# Designing a minibinder against a virion structural protein

A loop tyrosine, offering an aromatic ring, a hydroxyl and backbone hydrogen bonds, is the most distinctive residue at this site on a virion structural protein. The binder is a helical minibinder of 77 residues. Every structure and binding change here is a computer prediction, not an experimental observation.

Target sequence: MTEEIIETTAPGPYFRFANEAAWVTAAKAAGFYVNVTDDEGVESEVLQAYTSAHAIDVIGTLYNDDGVYDEEGEVITPPTVMPGWHVNYLGDLPDGWGDYEVSPESPHRIFA

Starting binder: QSFAEWYRNFDSDHAEWVIQFLEENLGVYIGDDVVELLYEIAEMSDEELEELPDNESLIVRALLQQAYREYRRRRRR

Computed backbone of the complex, before any changes:
Amino acid sequence: MTEEIIETTAPGPYFRFANEAAWVTAAKAAGFYVNVTDDEGVESEVLQAYTSAHAIDVIGTLYNDDGVYDEEGEVITPPTVMPGWHVNYLGDLPDGWGDYEVSPESPHRIFA
Amino acid sequence: QSFAEWYRNFDSDHAEWVIQFLEENLGVYIGDDVVELLYEIAEMSDEELEELPDNESLIVRALLQQAYREYRRRRRR
């Protein structure tokens, strides 16, 4: 945790939703949630993030920059937040998702 | 970097662990066709890996990178 590094990621494609609830609503409408049953018979609805046809990386918060850190790795200036809830998506574009597509100039995300 | 070169650096011996880890720790579902693909690529030669369709190599790479990022996050002390 203490050595989190914010780095530039691959350029995309990125999609921005107003918030997490909007993302979940859009993902369900596109058919990306499926019902699964665990070994104890408990059903839940989960995001099918990977198939041979698509991959979804739920990012959430993207940042405009790396921020500023001292030599010990302590934050001097936190990175600035991009508004919205972001995902990377590979695959055929669901209907209506063209309205969500963005091309961030310098996208940064936190890696563990 | 080609997918074959990238994949060899990732450590293909961990395919089964990756599948179990993703399902247990990301709260997402991994499609059966991708699970089968992961087992298949673990036994492929470099030549076979280079012949994978681009969509499959991109999807597998995205999946493995996510597993690695989540693994690092959870291992932190």

Initially, binder loop residues 28–31 run alongside target residues 47–50, while binder helices 3 and 5 meet the target's Tyr50 loop and nearby strands. Each step edits the current lead, the best design so far.

## Step 1: N55K

Binder Asn55, in helix 5, hydrogen-bonds to the backbone of target Ser52. What does N55K do?

Result: Computed binding goes down, and the starting design remains the current lead. The variant has no reliable placement on the target, so blaming the missing hydrogen bond is only a guess.

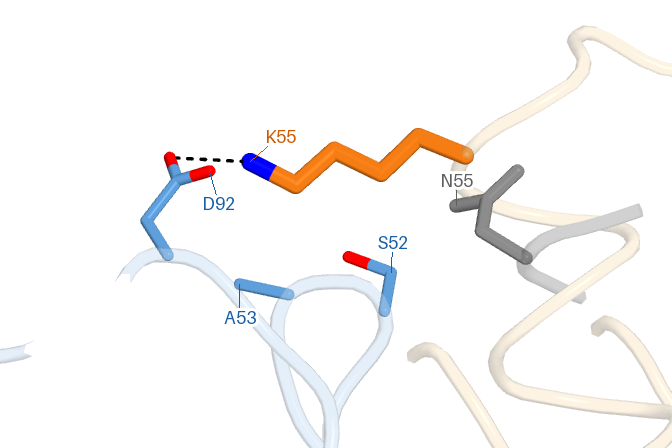
N55K near target Ser52, Ala53 and Asp92, with the old side chain gray, the new one orange and target residues blue. Dashes in these pictures mark polar contacts in a single prediction; the text follows the consensus of the predictions, so the two can differ.

## Step 2: Q66R

Binder Gln66, in helix 5, only grazes target Tyr50, Asp57 and Arg109. How does the longer, positive side chain of Q66R fare?

Result: Computed binding holds about level, and the edit is set aside. Arg66 forms a salt bridge with target Asp57 and hydrogen-bonds to target Tyr50 and the Ile56 backbone. The binder also shifts, trading contacts elsewhere, which may offset these gains.

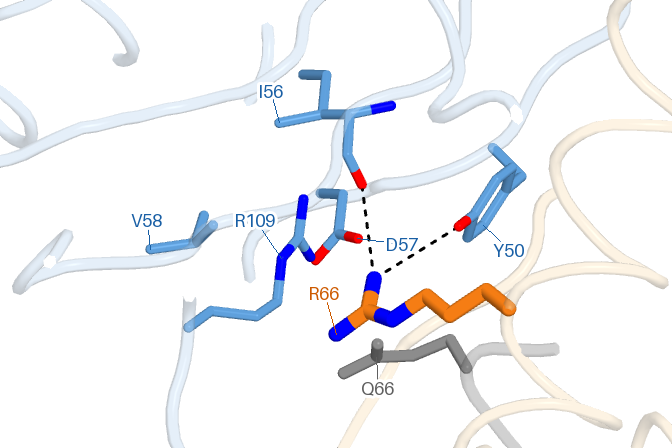
Q66R beside target Tyr50, Ile56, Asp57, Val58 and Arg109.

## Step 3: D33E and L63E

Binder Asp33, in helix 3, touches target Thr51 and hydrogen-bonds to Ser52. Binder Leu63, in helix 5, rests against target Tyr50. What follows from D33E with L63E?

Result: Computed binding drops sharply, leaving no dependable pose, and both edits are discarded. Lengthening residue 33 may spoil its hydrogen bonds, and burying a charge at 63 may be costly, but their effects cannot be separated.

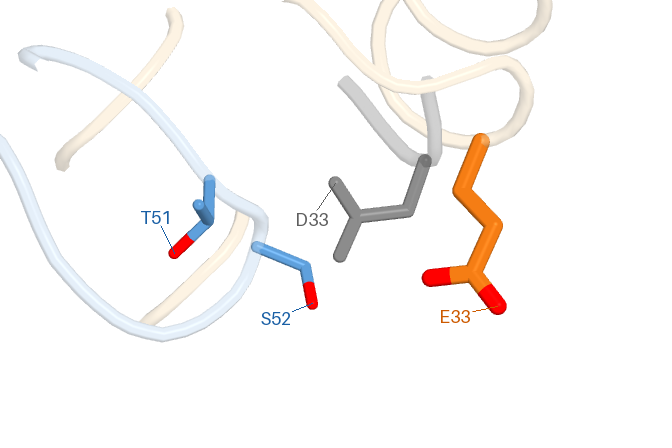
D33E near target Thr51 and Ser52, with the variant laid onto the earlier pose.

## Step 4: N55K and Q66R

Binder Asn55 bonds to the target's Ser52 backbone, while binder Gln66 skims target Tyr50, Asp57 and Arg109. What happens when N55K and Q66R come together?

Result: Computed binding goes up, and both edits enter the current lead. Lys55 lies against target Ala53, and Arg66 pairs with target Asp57 despite the positive Arg109 nearby. Neither edit helps alone, so the benefit appears to need both; the contacts do not show why.

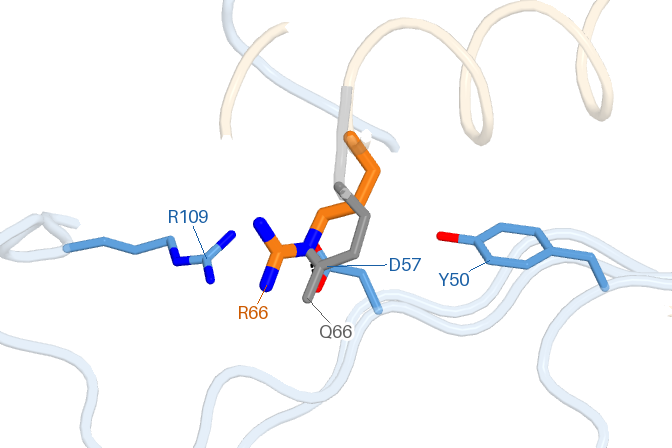
Q66R with target Tyr50, Asp57 and Arg109.

## Step 5: Y29Q

The binder's loop residue Tyr29 contacts target Val34, Val36 and Gln48, and its backbone hydrogen-bonds to those of target Leu47 and Ala49. What is the effect of Y29Q?

Result: The edit raises computed binding and is carried forward. Gln29 keeps the backbone bonds, loses contact with target Val36 and adds a hydrogen bond to target Gln48. That polar pairing plausibly outweighs the ring's broader packing.

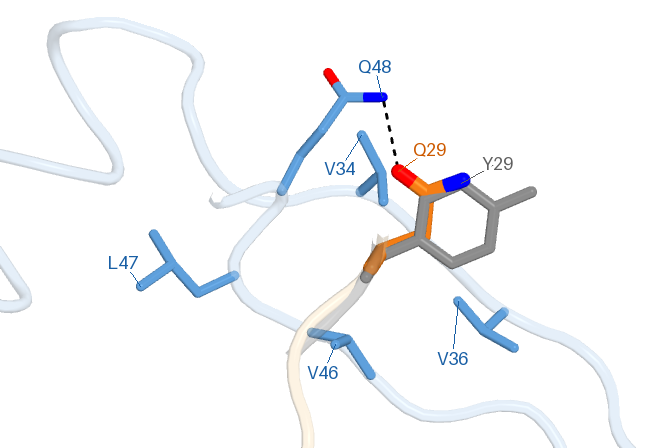
Y29Q among target Val34, Val36, Val46, Leu47 and Gln48.

## Step 6: L63G

Binder Leu63 packs against target Tyr50. What if L63G removes the side chain?

Result: Computed binding falls, so leucine stays. Gly63 hardly reaches the tyrosine, and binder Arg69 loses its salt bridge to target Asp57. Lost nonpolar packing is a likely cause, and glycine may also loosen the helix.

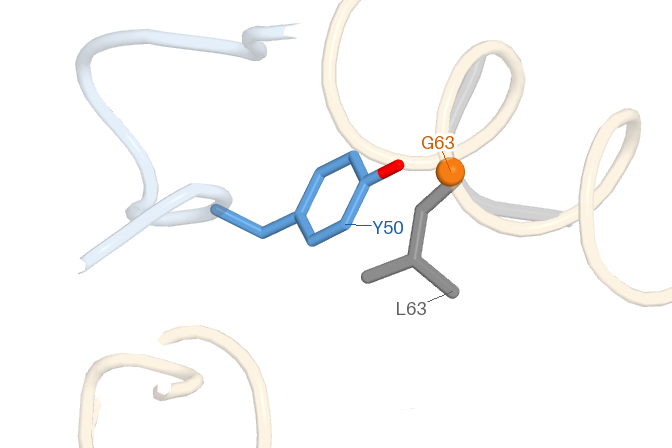
L63G beside target Tyr50, with the old binder laid onto the new pose.

## Step 7: V34M and L63F

Binder Val34, in helix 3, touches target Tyr50 and Thr51, and binder Leu63 meets the same tyrosine. How do V34M and L63F perform together?

Result: The pair sends computed binding down and is dropped. Both new side chains keep their predecessors' partners, and binder Val28 and Ile30 gain contact with target Tyr50. Crowding around the ring is possible, but neither edit is isolated.

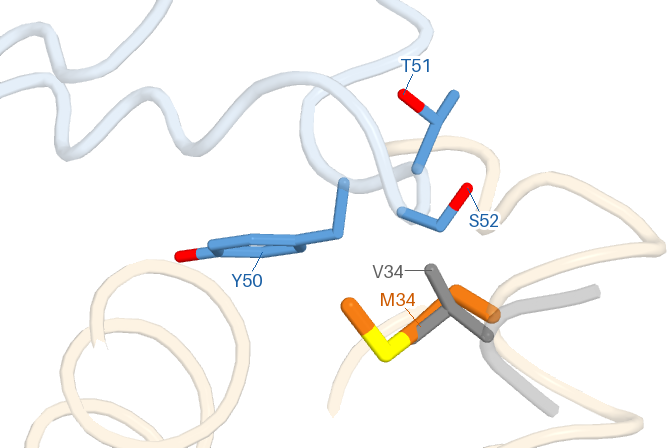
V34M next to target Tyr50, Thr51 and Ser52.

## Step 8: L63W

Binder Leu63 offers target Tyr50 a branched aliphatic surface. What does the indole of L63W do there?

Result: Computed binding goes down steeply, and the current lead stands. Trp63 touches target Tyr50 and Ala55, and binder Lys55 gains a salt bridge to target Asp92. Added contacts need not mean a better fit: the indole may be too bulky for a space that suits leucine.

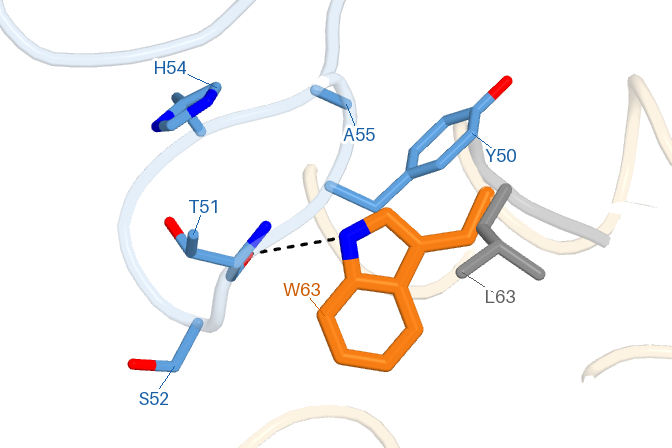
L63W with target Tyr50, Thr51, Ser52, His54 and Ala55.

## Step 9: R66F

Binder Arg66 forms a salt bridge with target Asp57, lies near target Arg109 and hydrogen-bonds to the target's Ala112 backbone. What comes of R66F?

Result: Computed binding declines, and arginine is retained. Phe66 leans on target Asp57 but cannot balance its charge, and binder Arg69 also loses its bridge to that aspartate. The missing charge pairing probably explains the decline.

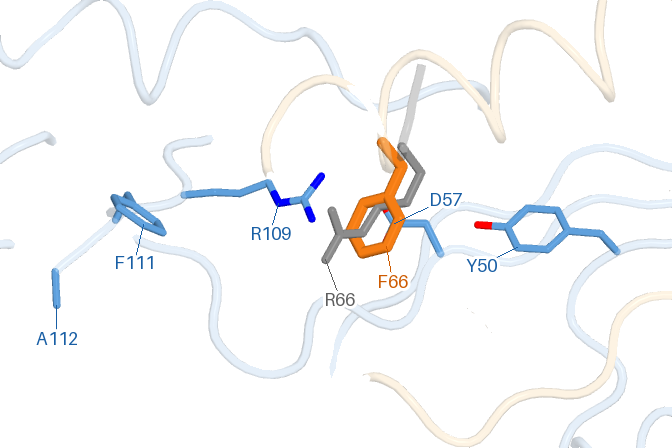
R66F near target Tyr50, Asp57, Arg109, Phe111 and Ala112.

## Step 10: R66F and R76K

Binder Arg66 engages target Asp57 and Ala112, whereas binder Arg76, near the end of helix 5, has no lasting target contact. What about R66F with R76K?

Result: Again computed binding goes down, and neither edit is kept. Phe66 contacts target Asp57 and Phe111, while Lys76 finds no steady partner. As R66F is unfavorable alone, the lost salt bridge is the likelier cause.

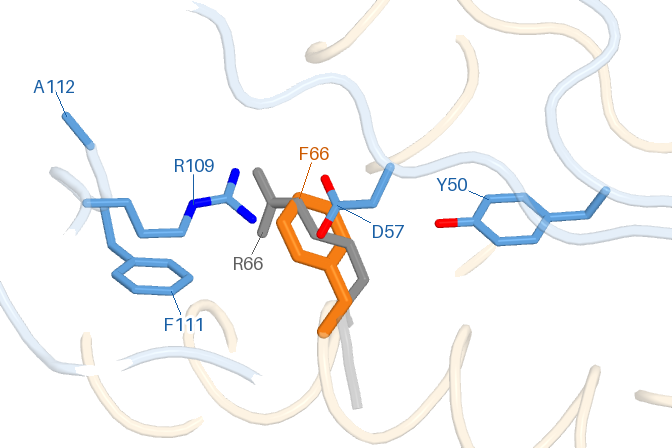
R66F in the paired variant, with target Tyr50, Asp57, Arg109, Phe111 and Ala112.

## Step 11: V34M and E43D

Binder Val34 sits against target Tyr50 and Thr51; binder Glu43, also in helix 3, makes no consistent target contact. What do V34M and E43D yield?

Result: Computed binding rises, making this the current lead. Met34 keeps valine's partners, and Asp43 has no steady one. Binder Val28 trades target Leu47 for Tyr50, and binder Asp33 gains a bond to the target's Ser52 backbone. Flexible methionine may fit well while position 63 remains leucine, though E43D could also contribute.

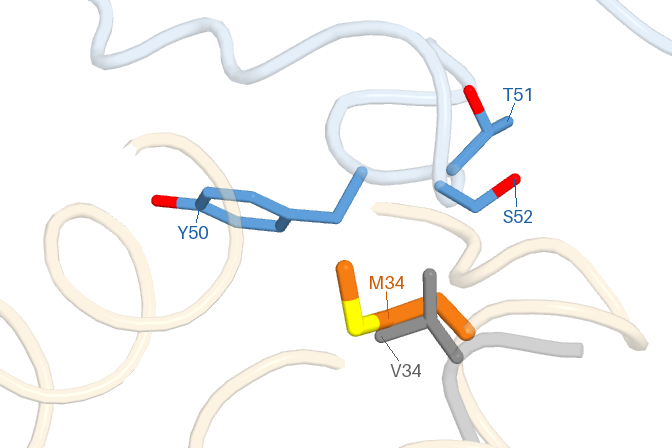
V34M against target Tyr50, Thr51 and Ser52.

## Step 12: E56N and R66Y

In helix 5, binder Glu56 brushes target Ser52, and binder Arg66 pairs with target Asp57. How does E56N with R66Y turn out?

Result: A large fall in computed binding rules out the pair. Asn56 hydrogen-bonds to the target's Ser52 backbone and Tyr66 meets target Tyr50, but the salt bridge disappears and binder Ile59 leaves target Ser52. Losing the charge pair probably hurts, although E56N may share the blame.

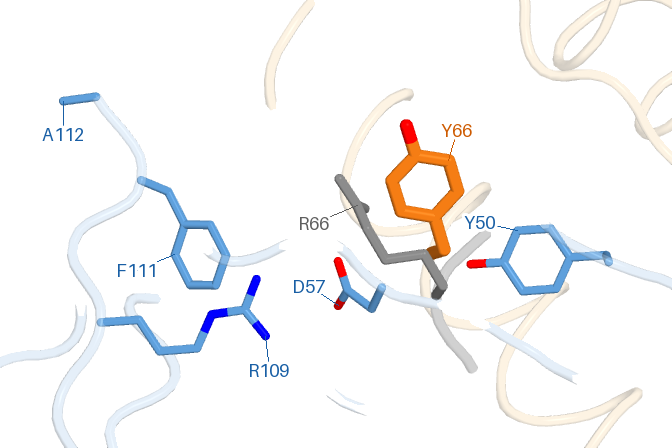
R66Y among target Tyr50, Asp57, Arg109, Phe111 and Ala112.

## Step 13: L58R

Binder Leu58, in helix 5, makes only glancing contact with target Leu90. What does L58R bring?

Result: Computed binding is essentially unchanged, and the current lead keeps leucine. Arg58 likewise just grazes target Leu90, while binder Ile59 loses contact with target Ser52. Position 58 seems peripheral enough to tolerate a charge.

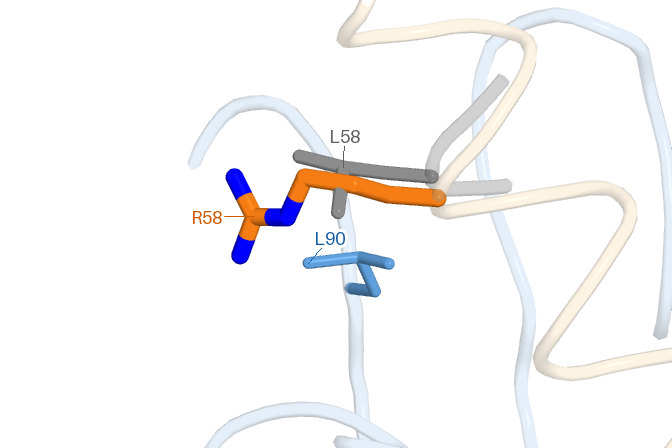
L58R beside target Leu90.

## Step 14: R66E

Binder Arg66 bridges to the target's negative Asp57, close to its positive Arg109. What happens when R66E reverses the charge?

Result: Computed binding goes down, so the edit is rejected. Glu66 sits near the like charge of target Asp57, and binder Val28 and Ile59 lose contact with target Tyr50 and Ser52, respectively. The aspartate, more than the neighboring arginine, appears to set the charge preferred here.

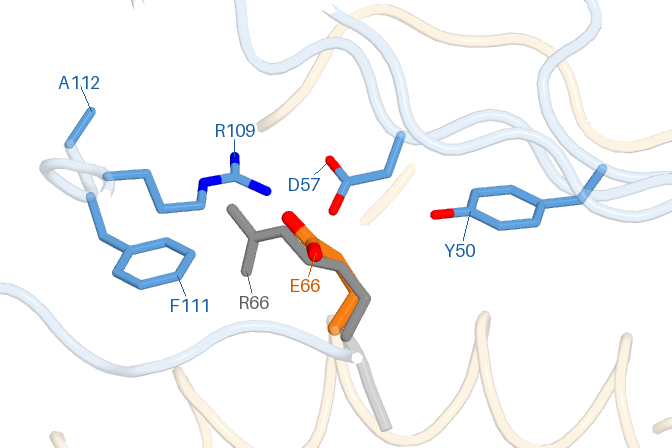
R66E with target Tyr50, Asp57, Arg109, Phe111 and Ala112.

## Step 15: M34N

Binder Met34 lies against target Tyr50 and Thr51. How does the shorter, polar side chain of M34N fare?

Result: Computed binding plunges, and methionine stays. No trustworthy pose emerges. Since valine and methionine both pack here, the position probably needs a nonpolar surface that asparagine lacks.

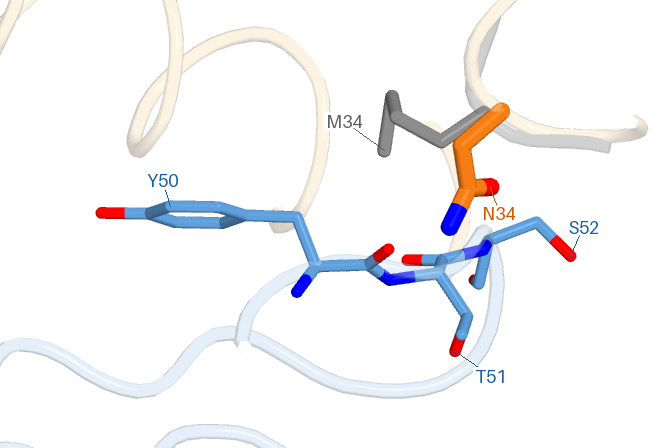
M34N near target Tyr50, Thr51 and Ser52, with the variant laid onto the earlier pose.

## Step 16: I30N

In the current lead, the binder's loop residue Ile30 only lightly touches target Tyr50. What does I30N do?

Result: Computed binding goes far down, with no convincing placement on the target, and the edit is discarded. So faint a contact does not explain the loss. Isoleucine may instead support the loop's shape from within the binder.

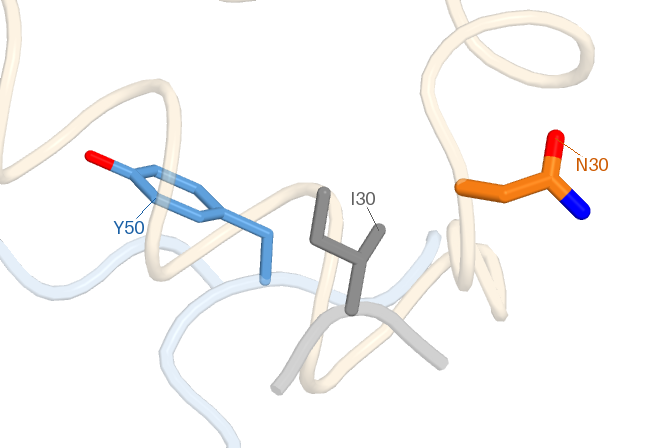
I30N near target Tyr50, with the variant laid onto the earlier pose.

## What this target wants

The best design comes from step 11 and carries Y29Q, V34M, E43D, N55K and Q66R. Its computed binding is far above the starting design's, and its interface is predicted with confidence.

Final binder: QSFAEWYRNFDSDHAEWVIQFLEENLGVQIGDDMVELLYEIADMSDEELEELPDKESLIVRALLQRAYREYRRRRRR

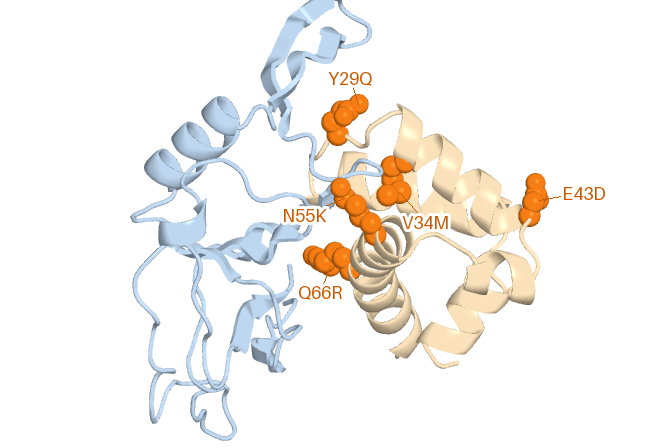
The final complex, with the target pale blue, the binder pale orange and side chains that differ from the start as orange spheres.

The predictions favor nonpolar packing around target Tyr50, supplied by binder Leu22, Val28, Met34 and Leu63, with binder Ile59 covering target Ser52 to His54. Backbone hydrogen bonds from binder Gln29 and Gly31 align the loop, while the Gln29 side chain bonds to target Gln48 and binder Asp33 to target Ser52. Positive side chains at binder positions 55 and 66 are favored together, pairing in the final model with target Asp92 and Asp57.

On the binder, the predictions argue against asparagine at 30 or 34, glycine or tryptophan at 63, and aromatic or acidic residues at 66. They favor keeping isoleucine at 30, a medium-sized aliphatic residue at 63, and arginine at 66 facing the target's aspartate.